Side-chain replacements in a minibinder against a Flexibacter DNA repair protein

The starting design was a 67-residue minibinder, modelled with its third helix lying against a largely helical patch of a DNA repair protein from [Flexibacter] sp. ATCC 35208. All structures and binding outcomes described here were computed, and none was measured.

Target sequence: MEELLIESTRLKAAEVELIYKSRVKVADRFVIASSKDAYRLLSGTWNKDTIEMREELKVVFLNRAGHVLGIMTNSTGGIDATTVEIRHIFAAALKAHACSIIISHNHPSGALKPSRADDMMTEGIKQAGEILNIKLLDHLIVTTDGYFSYGDEGLIWPLFCSFHTQ

Starting binder sequence: SLPEELRQARARYLNGEITPRQMKRALRRLLRAAEALGDVALATAVRAVHEANFGPRDVENDISGDD

Backbone model:
């Protein structure tokens, strides 16, 4: 079985690396329909040598059908509310023609609880995405033992305004 | 509103209705407005649109050098 090759795009130091393997048939594309799908993809592609050493941010770019267009690994340096890294995420999303994104970062400590910095960064990405019509679908915190999903916890979109009201 | 102006400028540029020079000028105006309002999300979005279309060069510098 041929595995979908998903490669990172980095937008620091004025460089963008996005590799999309166009030879993957539509029926064989990785499809994300849940936080569990996102975790399966991310855990399978996260470098085991770095997941416990330093914080990294990864961004999954999705089309309208929920097919993965690519994965970008942000540079090391931690996660904060600075606008520099957020703009690089959306520049890559715009170049990839993404309709939505999922962000993910690891906690080297193993903690599955969002920090205040995580919350502020998530809100900044959500707001920029709303301006650009590129929806932030979820934010996962990943460790070697599991994950936390902002989406599953109702922390990105208010539940009373959500899809549960028909 | 400023977010709608950004989206409209991008759409017009991608449709060929405005030139690269006109697009860069619109982005610089929008960036200055966003910064004056302290609107971090809009400033981020403007810089992302510029970077996606013209590279990582700073919006302010790119406008001044556009011919």
């Amino acid at each position: 079985m041929e595995e979908l090759l998903i490669e990172s795009t980095r937008l620091k130091a004025a460089e963008v690396e996005l590799i999309y393997k166009s030879r993957v048939k539509v029926a064989d594309r990785f499809v994300i329909a849940s936080s569990k799908d996102a975790y399966r993809l991310l855990s399978g592609t996260w470098n085991k040598d770095t997941i416990e050493m330093r914080e990294e941010l990864k961004v999954v770019f999705l089309n309208r059908a929920g097919h993965v267009l690519g994965i970008m690994t942000n540079s090391t340096g931690g996660i904060d509310a600075t606008t520099v890294e957020i703009r690089h995420i959306f520049a890559a999303a715009l170049k990839a023609h993404a309709c939505s994104i999922i962000i993910s970062h690891n906690h080297p400590s193993g903690a599955l609880k969002p920090s205040r910095a995580d919350d502020m960064m998530t809100e900044g990405i959500k707001q920029a995405g709303e301006i650009l019509n590129i929806k932030l679908l979820d934010h996962l915190i990943v460790t070697t033992d599991g994950y936390f999903s902002y989406g599953d916890e109702g922390l990105i979109w208010p539940l009373f305004c959500s899809f549960h009201t028909q | 509103s400023l977010p709608e102006e950004l989206r409209q400028a991008r759409a017009r540029y991608l449709n060929g209705e405005i030139t690269p020079r006109q697009m860069k000028r619109a982005l610089r105006r929008l960036l200055r407005a966003a910064e004056a309002l302290g609107d971090v999300a809009l400033a981020t979005a403007v810089r992302a649109v510029h970077e996606a279309n013209f590279g990582p060069r700073d919006v302010e510098n790119d406008i001044s050098g556009d011919d």

Along the binder's third helix, A41 rested on target Q127, L42 on target I131, and A45 on target I131 and L132. Binder T44 met target I86 and R87, while binder R47 lay against that same arginine, putting like charges close together. Further along, binder A48 touched target R87 and F90, E51 touched target A91, and A52 touched target A91 and L94. From the binder's first helix, P3 leaned on target I131, R7 made a hydrogen bond to that residue's backbone, and R10 reached target L94. Each trial made one replacement in the working design, meaning the best binder up to that point.

In trial 1, the A41->K variant was predicted to be a far weaker binder than the starting design. The alanine had rested against target Q127, and with lysine there the binder had no reliable placement. A long, charged side chain may have been hard to accommodate where a methyl group had sufficed. Alanine stayed.

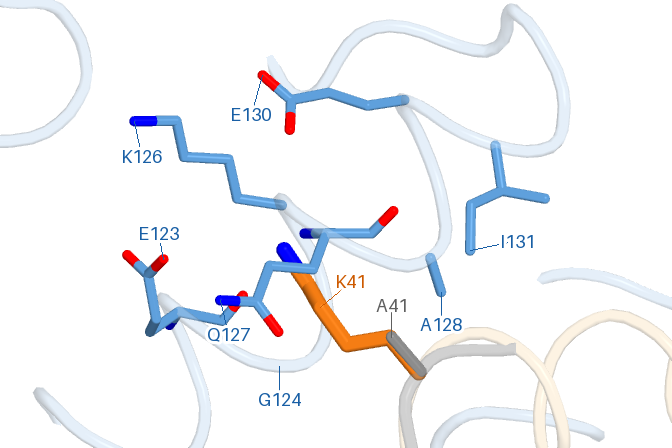
A41->K laid onto the earlier pose near target Q127, E130 and I131, with the old side chain in gray, the new one in orange and target residues in blue. Each close-up shows one of several predicted models, with close polar atoms joined by dashes; only those that persist from model to model count as bonds in the text.

Predicted binding after A48->G, in trial 2, was far weaker. The alanine had touched target R87 and F90, whereas the variant settled into no convincing complex. Glycine removes the methyl group and makes a helix more flexible, and either effect could have hurt in the middle of the binding face.

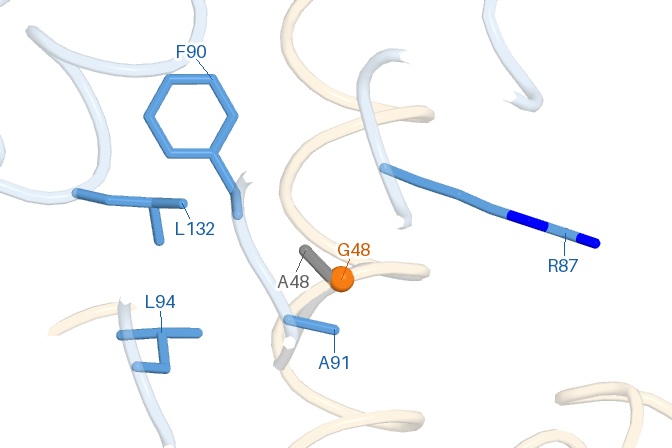
A48->G laid onto the earlier pose, with target R87, F90, A91, L94 and L132.

Trial 3 tested A45->K, and the computed verdict was a severely impaired binder. The alanine's fit against target I131 and L132 gave way to an uncertain placement of the whole binder. These hydrophobic neighbours probably offered neither room for lysine nor compensation for burying its charge.

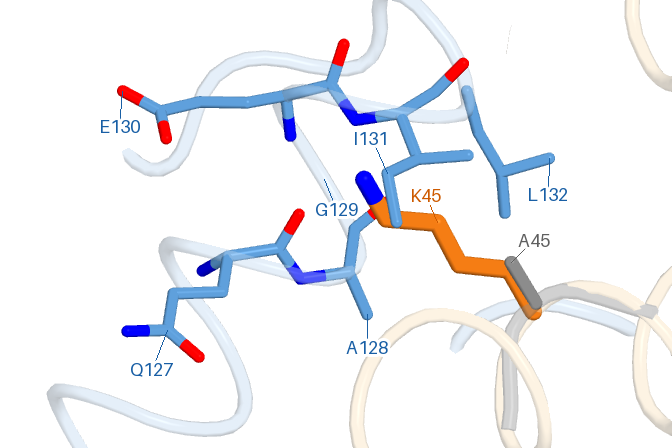
A45->K laid onto the earlier pose beside the target stretch from Q127 to L132.

The I63->D variant of trial 4, set against the working design, was a stronger binder in the prediction. This binder loop position had no lasting contact with the target as either isoleucine or aspartate, so the contacts did not explain the gain. Aspartate may simply have suited a loop in water better. D63 was carried forward.

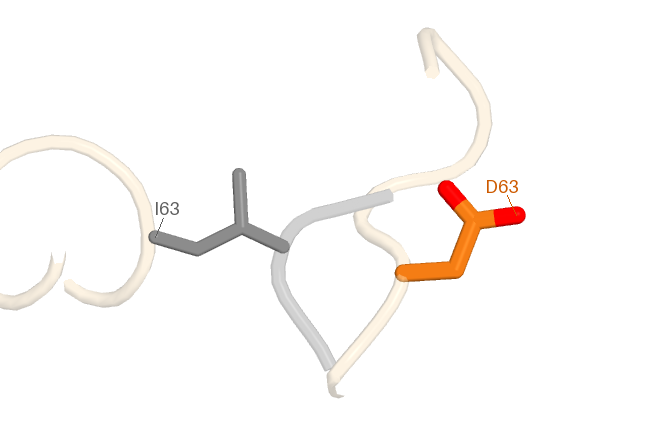
I63->D, with no target residue close enough to be drawn.

In trial 5, modelled binding after R7->Y was weaker. The arginine had tied the first helix to the backbone of target I131 through a hydrogen bond. The variant sat differently, with its tyrosine against target A33, S34, S35, L137 and D138 and hydrogen-bonded to D138. The new contacts apparently did not make up for leaving the original arrangement, and R7 was retained.

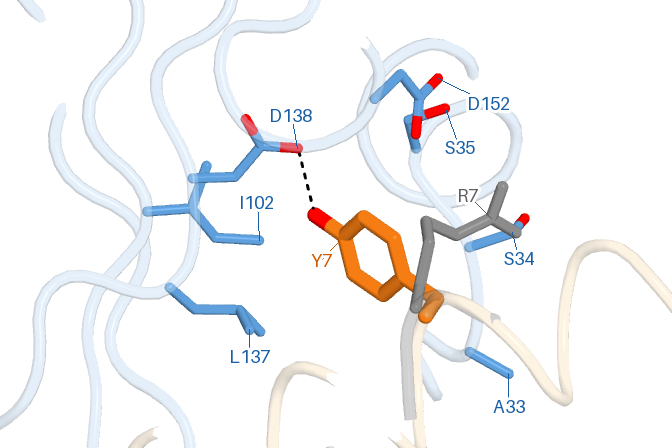
R7->Y with the old binder laid onto the new pose, near target A33, S34, S35, L137 and D138.

Trial 6 introduced L42->D, for a predicted verdict of greatly impaired binding. Leucine had given the third helix a hydrophobic contact with target I131, and the aspartate variant could not be placed with confidence. A carboxylate is costly to remove from water, which likely made it a poor partner for isoleucine.

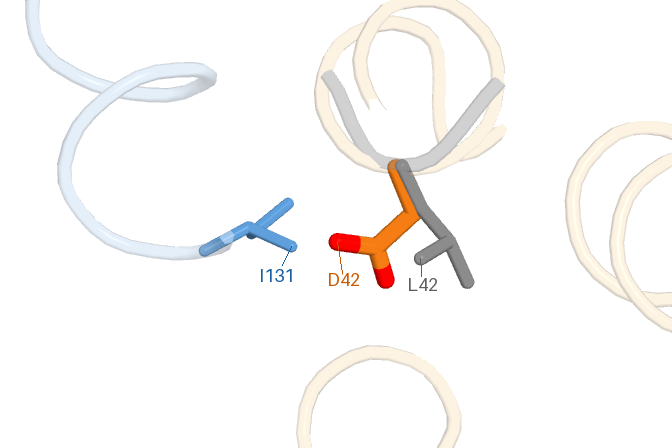
L42->D laid onto the earlier pose beside target I131.

Compared with the working design, the T44->W variant in trial 7 was expected to bind much more weakly. Threonine had fitted against target I86 and R87, but no dependable binding arrangement emerged with tryptophan. Its large ring system was probably too bulky for a place where the third helix ran close to the target.

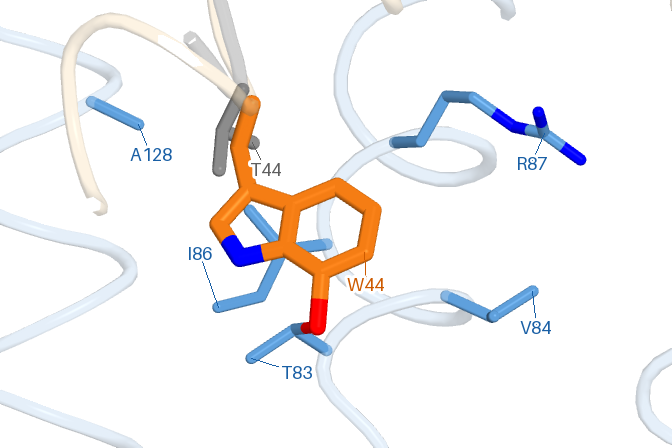
T44->W with target T83, V84, I86, R87 and A128.

Computed binding after S64->R, in trial 8, was about the same. Neither serine nor arginine engaged the target consistently from this binder loop position, so the added length and charge seemed to find no use. The working design kept serine.

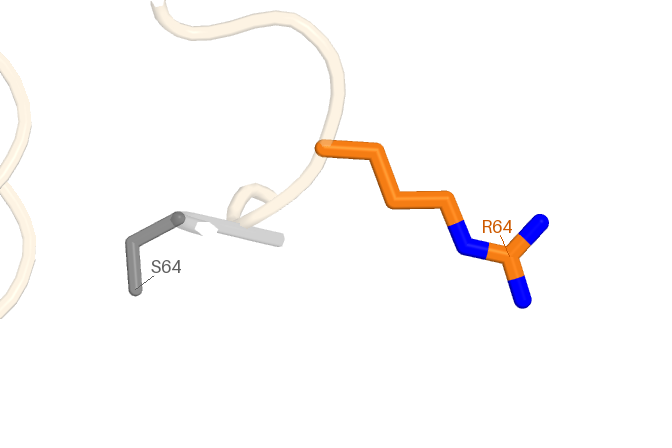
S64->R with the old binder laid onto the new pose and no target residue near enough to show.

For L42->G in trial 9, the prediction was a badly impaired binder. The side chain that had met target I131 was gone, and the binder's position became uncertain. Taken with the aspartate result, this suggested that leucine's hydrophobic bulk mattered in itself, beyond the avoidance of a charge.

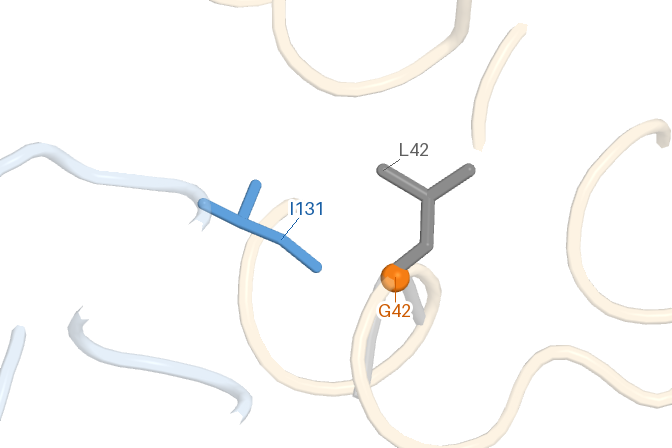
L42->G laid onto the earlier pose, with target I131.

In trial 10, the R10->G variant was modelled as a far weaker binder than the working design. Arginine had lain against target L94, and with glycine no trustworthy complex formed. The cause could have been the missing side chain, a loosened first helix, or both.

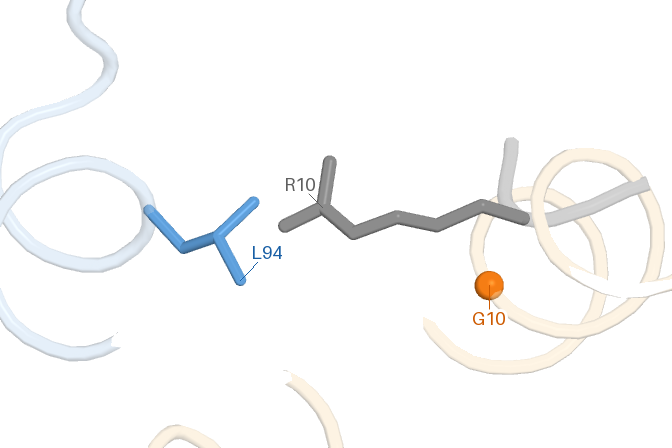
R10->G beside target L94.

Binding after P56->D, in trial 11, was predicted to be stronger. Proline had made no persistent target contact from this binder loop, whereas aspartate formed a salt bridge with target R87. Giving that arginine an acidic partner was the likely source of the gain, although removing proline may also have freed the loop. D56 joined D63 in the working design.

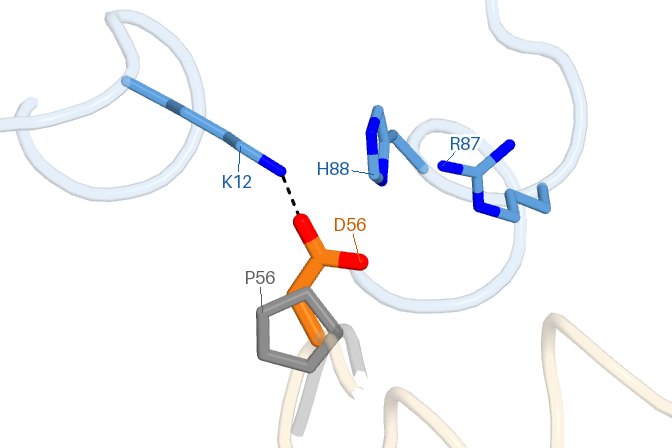
P56->D with target K12, R87 and H88.

Trial 12 tested R10->L, and the computed verdict was an improved binder. Leucine only grazed target L94, where arginine had rested against it, and a contact between binder V49 and target L94 was also lost. The contacts therefore did not account for the gain. Arginine and leucine both favor helices and glycine does not, so support for the first helix may have mattered here, with leucine perhaps fitting the binder's own fold better. L10 was carried forward.

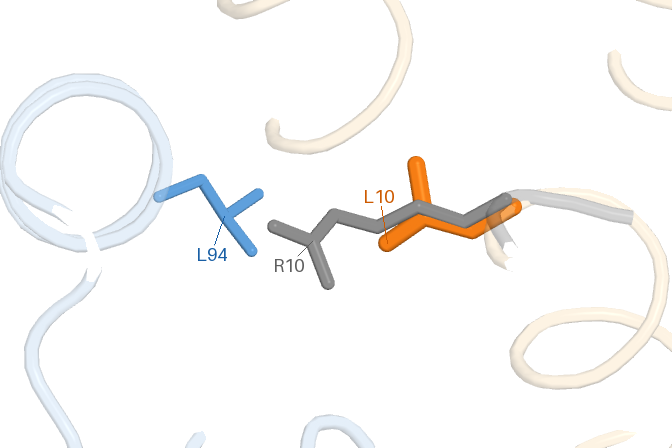
R10->L beside target L94.

Set against the working design, the A45->H variant of trial 13 was a far weaker predicted binder. Alanine had nestled against target I131 and L132, and histidine, like lysine before it, left no credible placement. Both results pointed to a tight hydrophobic site that poorly tolerated larger, polar side chains.

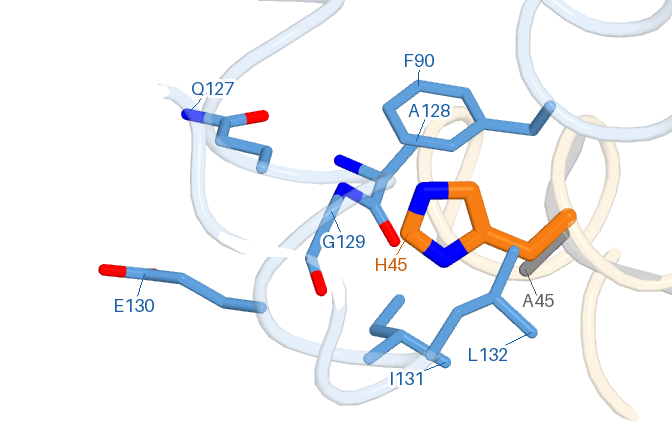
A45->H laid onto the earlier pose, with target F90 and the stretch from Q127 to L132.

In trial 14, expected binding after E51->T was essentially unchanged. In the working design, this third-helix glutamate formed a salt bridge with target R87, hydrogen-bonded to target H88, and lay against target H88 and A91. Threonine kept only the A91 contact. Meanwhile, binder D56 came to touch and hydrogen-bond to target H88, and the charge of binder R47 drew near target R87. D56 may have covered for the lost polar contacts. E51 was retained.

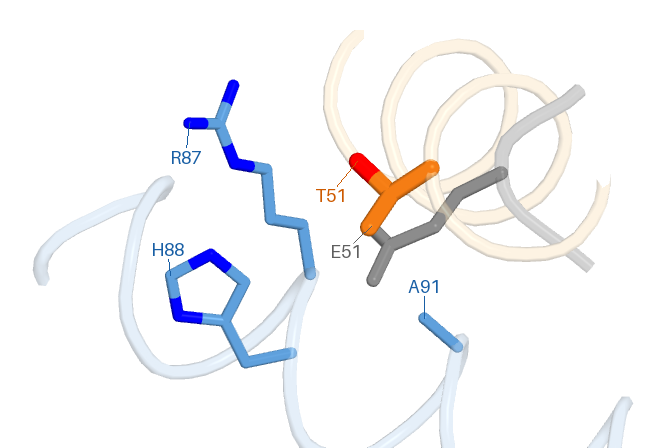
E51->T with target R87, H88 and A91.

Trial 15 repeated S64->R, now alongside L10 and D56, and the predicted verdict was an equivalent binder. The loop position again had no stable hold on the target with either side chain, and serine remained.

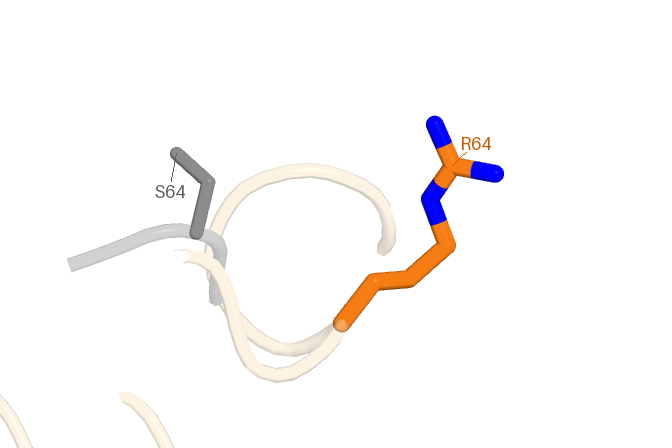
S64->R with the old binder laid onto the new pose and no target residue within drawing range.

The N53->E variant in trial 16 was computed to bind about as well as the working design. Although it lay on the third helix, neither residue kept up a contact with the target. Elsewhere, binder R7 came against target N133 and binder V49 regained target L94, without evident benefit. The replacement was not kept.

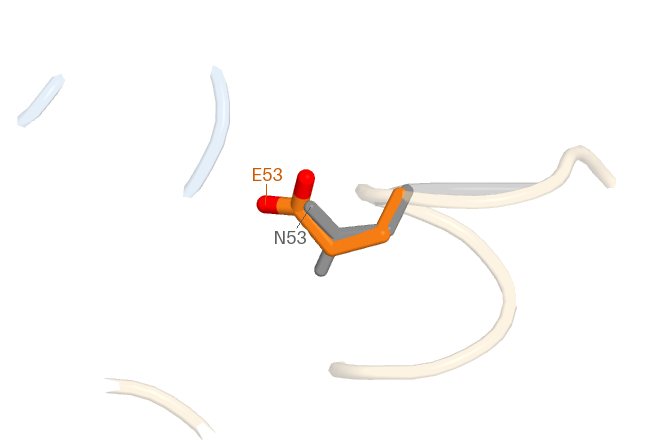
N53->E, with no target residue close enough to appear.

Modelled binding after P3->G, in trial 17, was much the same. Proline had leaned on target I131 from the start of the first helix, and glycine scarcely reached it. That contact therefore appeared dispensable, though the working design kept proline.

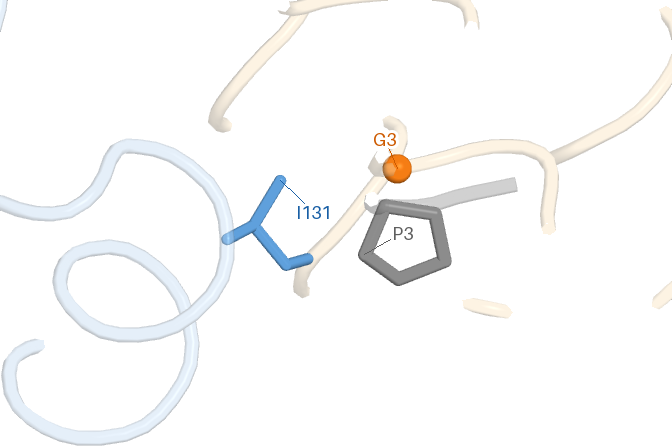
P3->G beside target I131.

Trial 18 made the replacement L6->F, and the prediction was a severely impaired binder. This first-helix leucine had only brushed target I131 and L132, yet phenylalanine left the complex without a well-defined arrangement. The rigid ring may have crowded the interface or disturbed the fit between the binder's own helices.

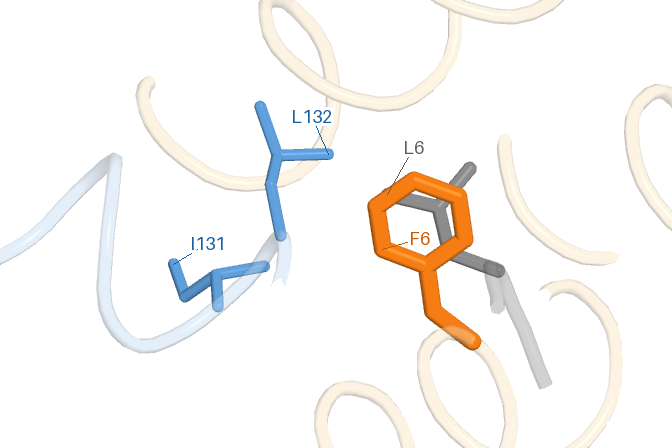
L6->F with target I131 and L132.

In trial 19, the P3->M variant was predicted to bind far more weakly than the working design. Proline had sat against target I131, while the methionine variant had no reliable position on the target. Since glycine had been tolerated, methionine's added length was a likelier cause than the loss of proline.

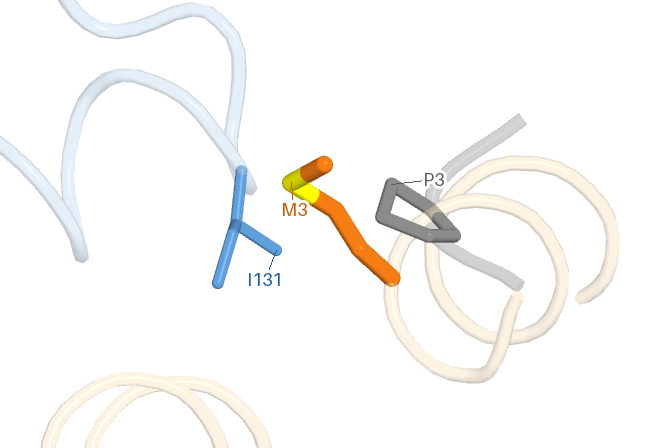
P3->M beside target I131.

The best design overall carried I63->D, P56->D and R10->L. It was predicted to bind far better than the starting design, and its interface was modelled with confidence.

Final binder sequence: SLPEELRQALARYLNGEITPRQMKRALRRLLRAAEALGDVALATAVRAVHEANFGDRDVENDDSGDD

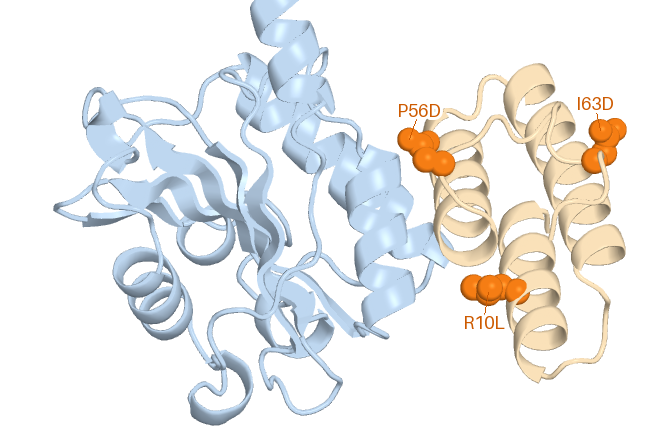
The whole final complex, with the target in pale blue, the binder in pale orange and the side chains that differ from the start as orange spheres.

The predictions favored a binder helix presenting small side chains to the target patch around I86, R87, F90, Q127, I131 and L132. That meant alanine at binder positions 41, 45 and 48 and threonine at 44, with hydrophobic L42 meeting target I131. Binder A52, against target A91 and L94, fitted this pattern but was never varied. On the first helix, they favored R7 with its hydrogen bond to the backbone of target I131, leucine at 6 and 10, and proline or glycine at 3. Near target R87 they favored acidic side chains, particularly binder D56, in whose presence E51 could give way to threonine. Aspartate at binder position 63 also helped, without any steady target contact.

The replacements to avoid, by the same predictions, were larger side chains at binder positions 3, 6, 41, 44 and 45, glycine at 10, 42 or 48, an acid at 42, and tyrosine at 7.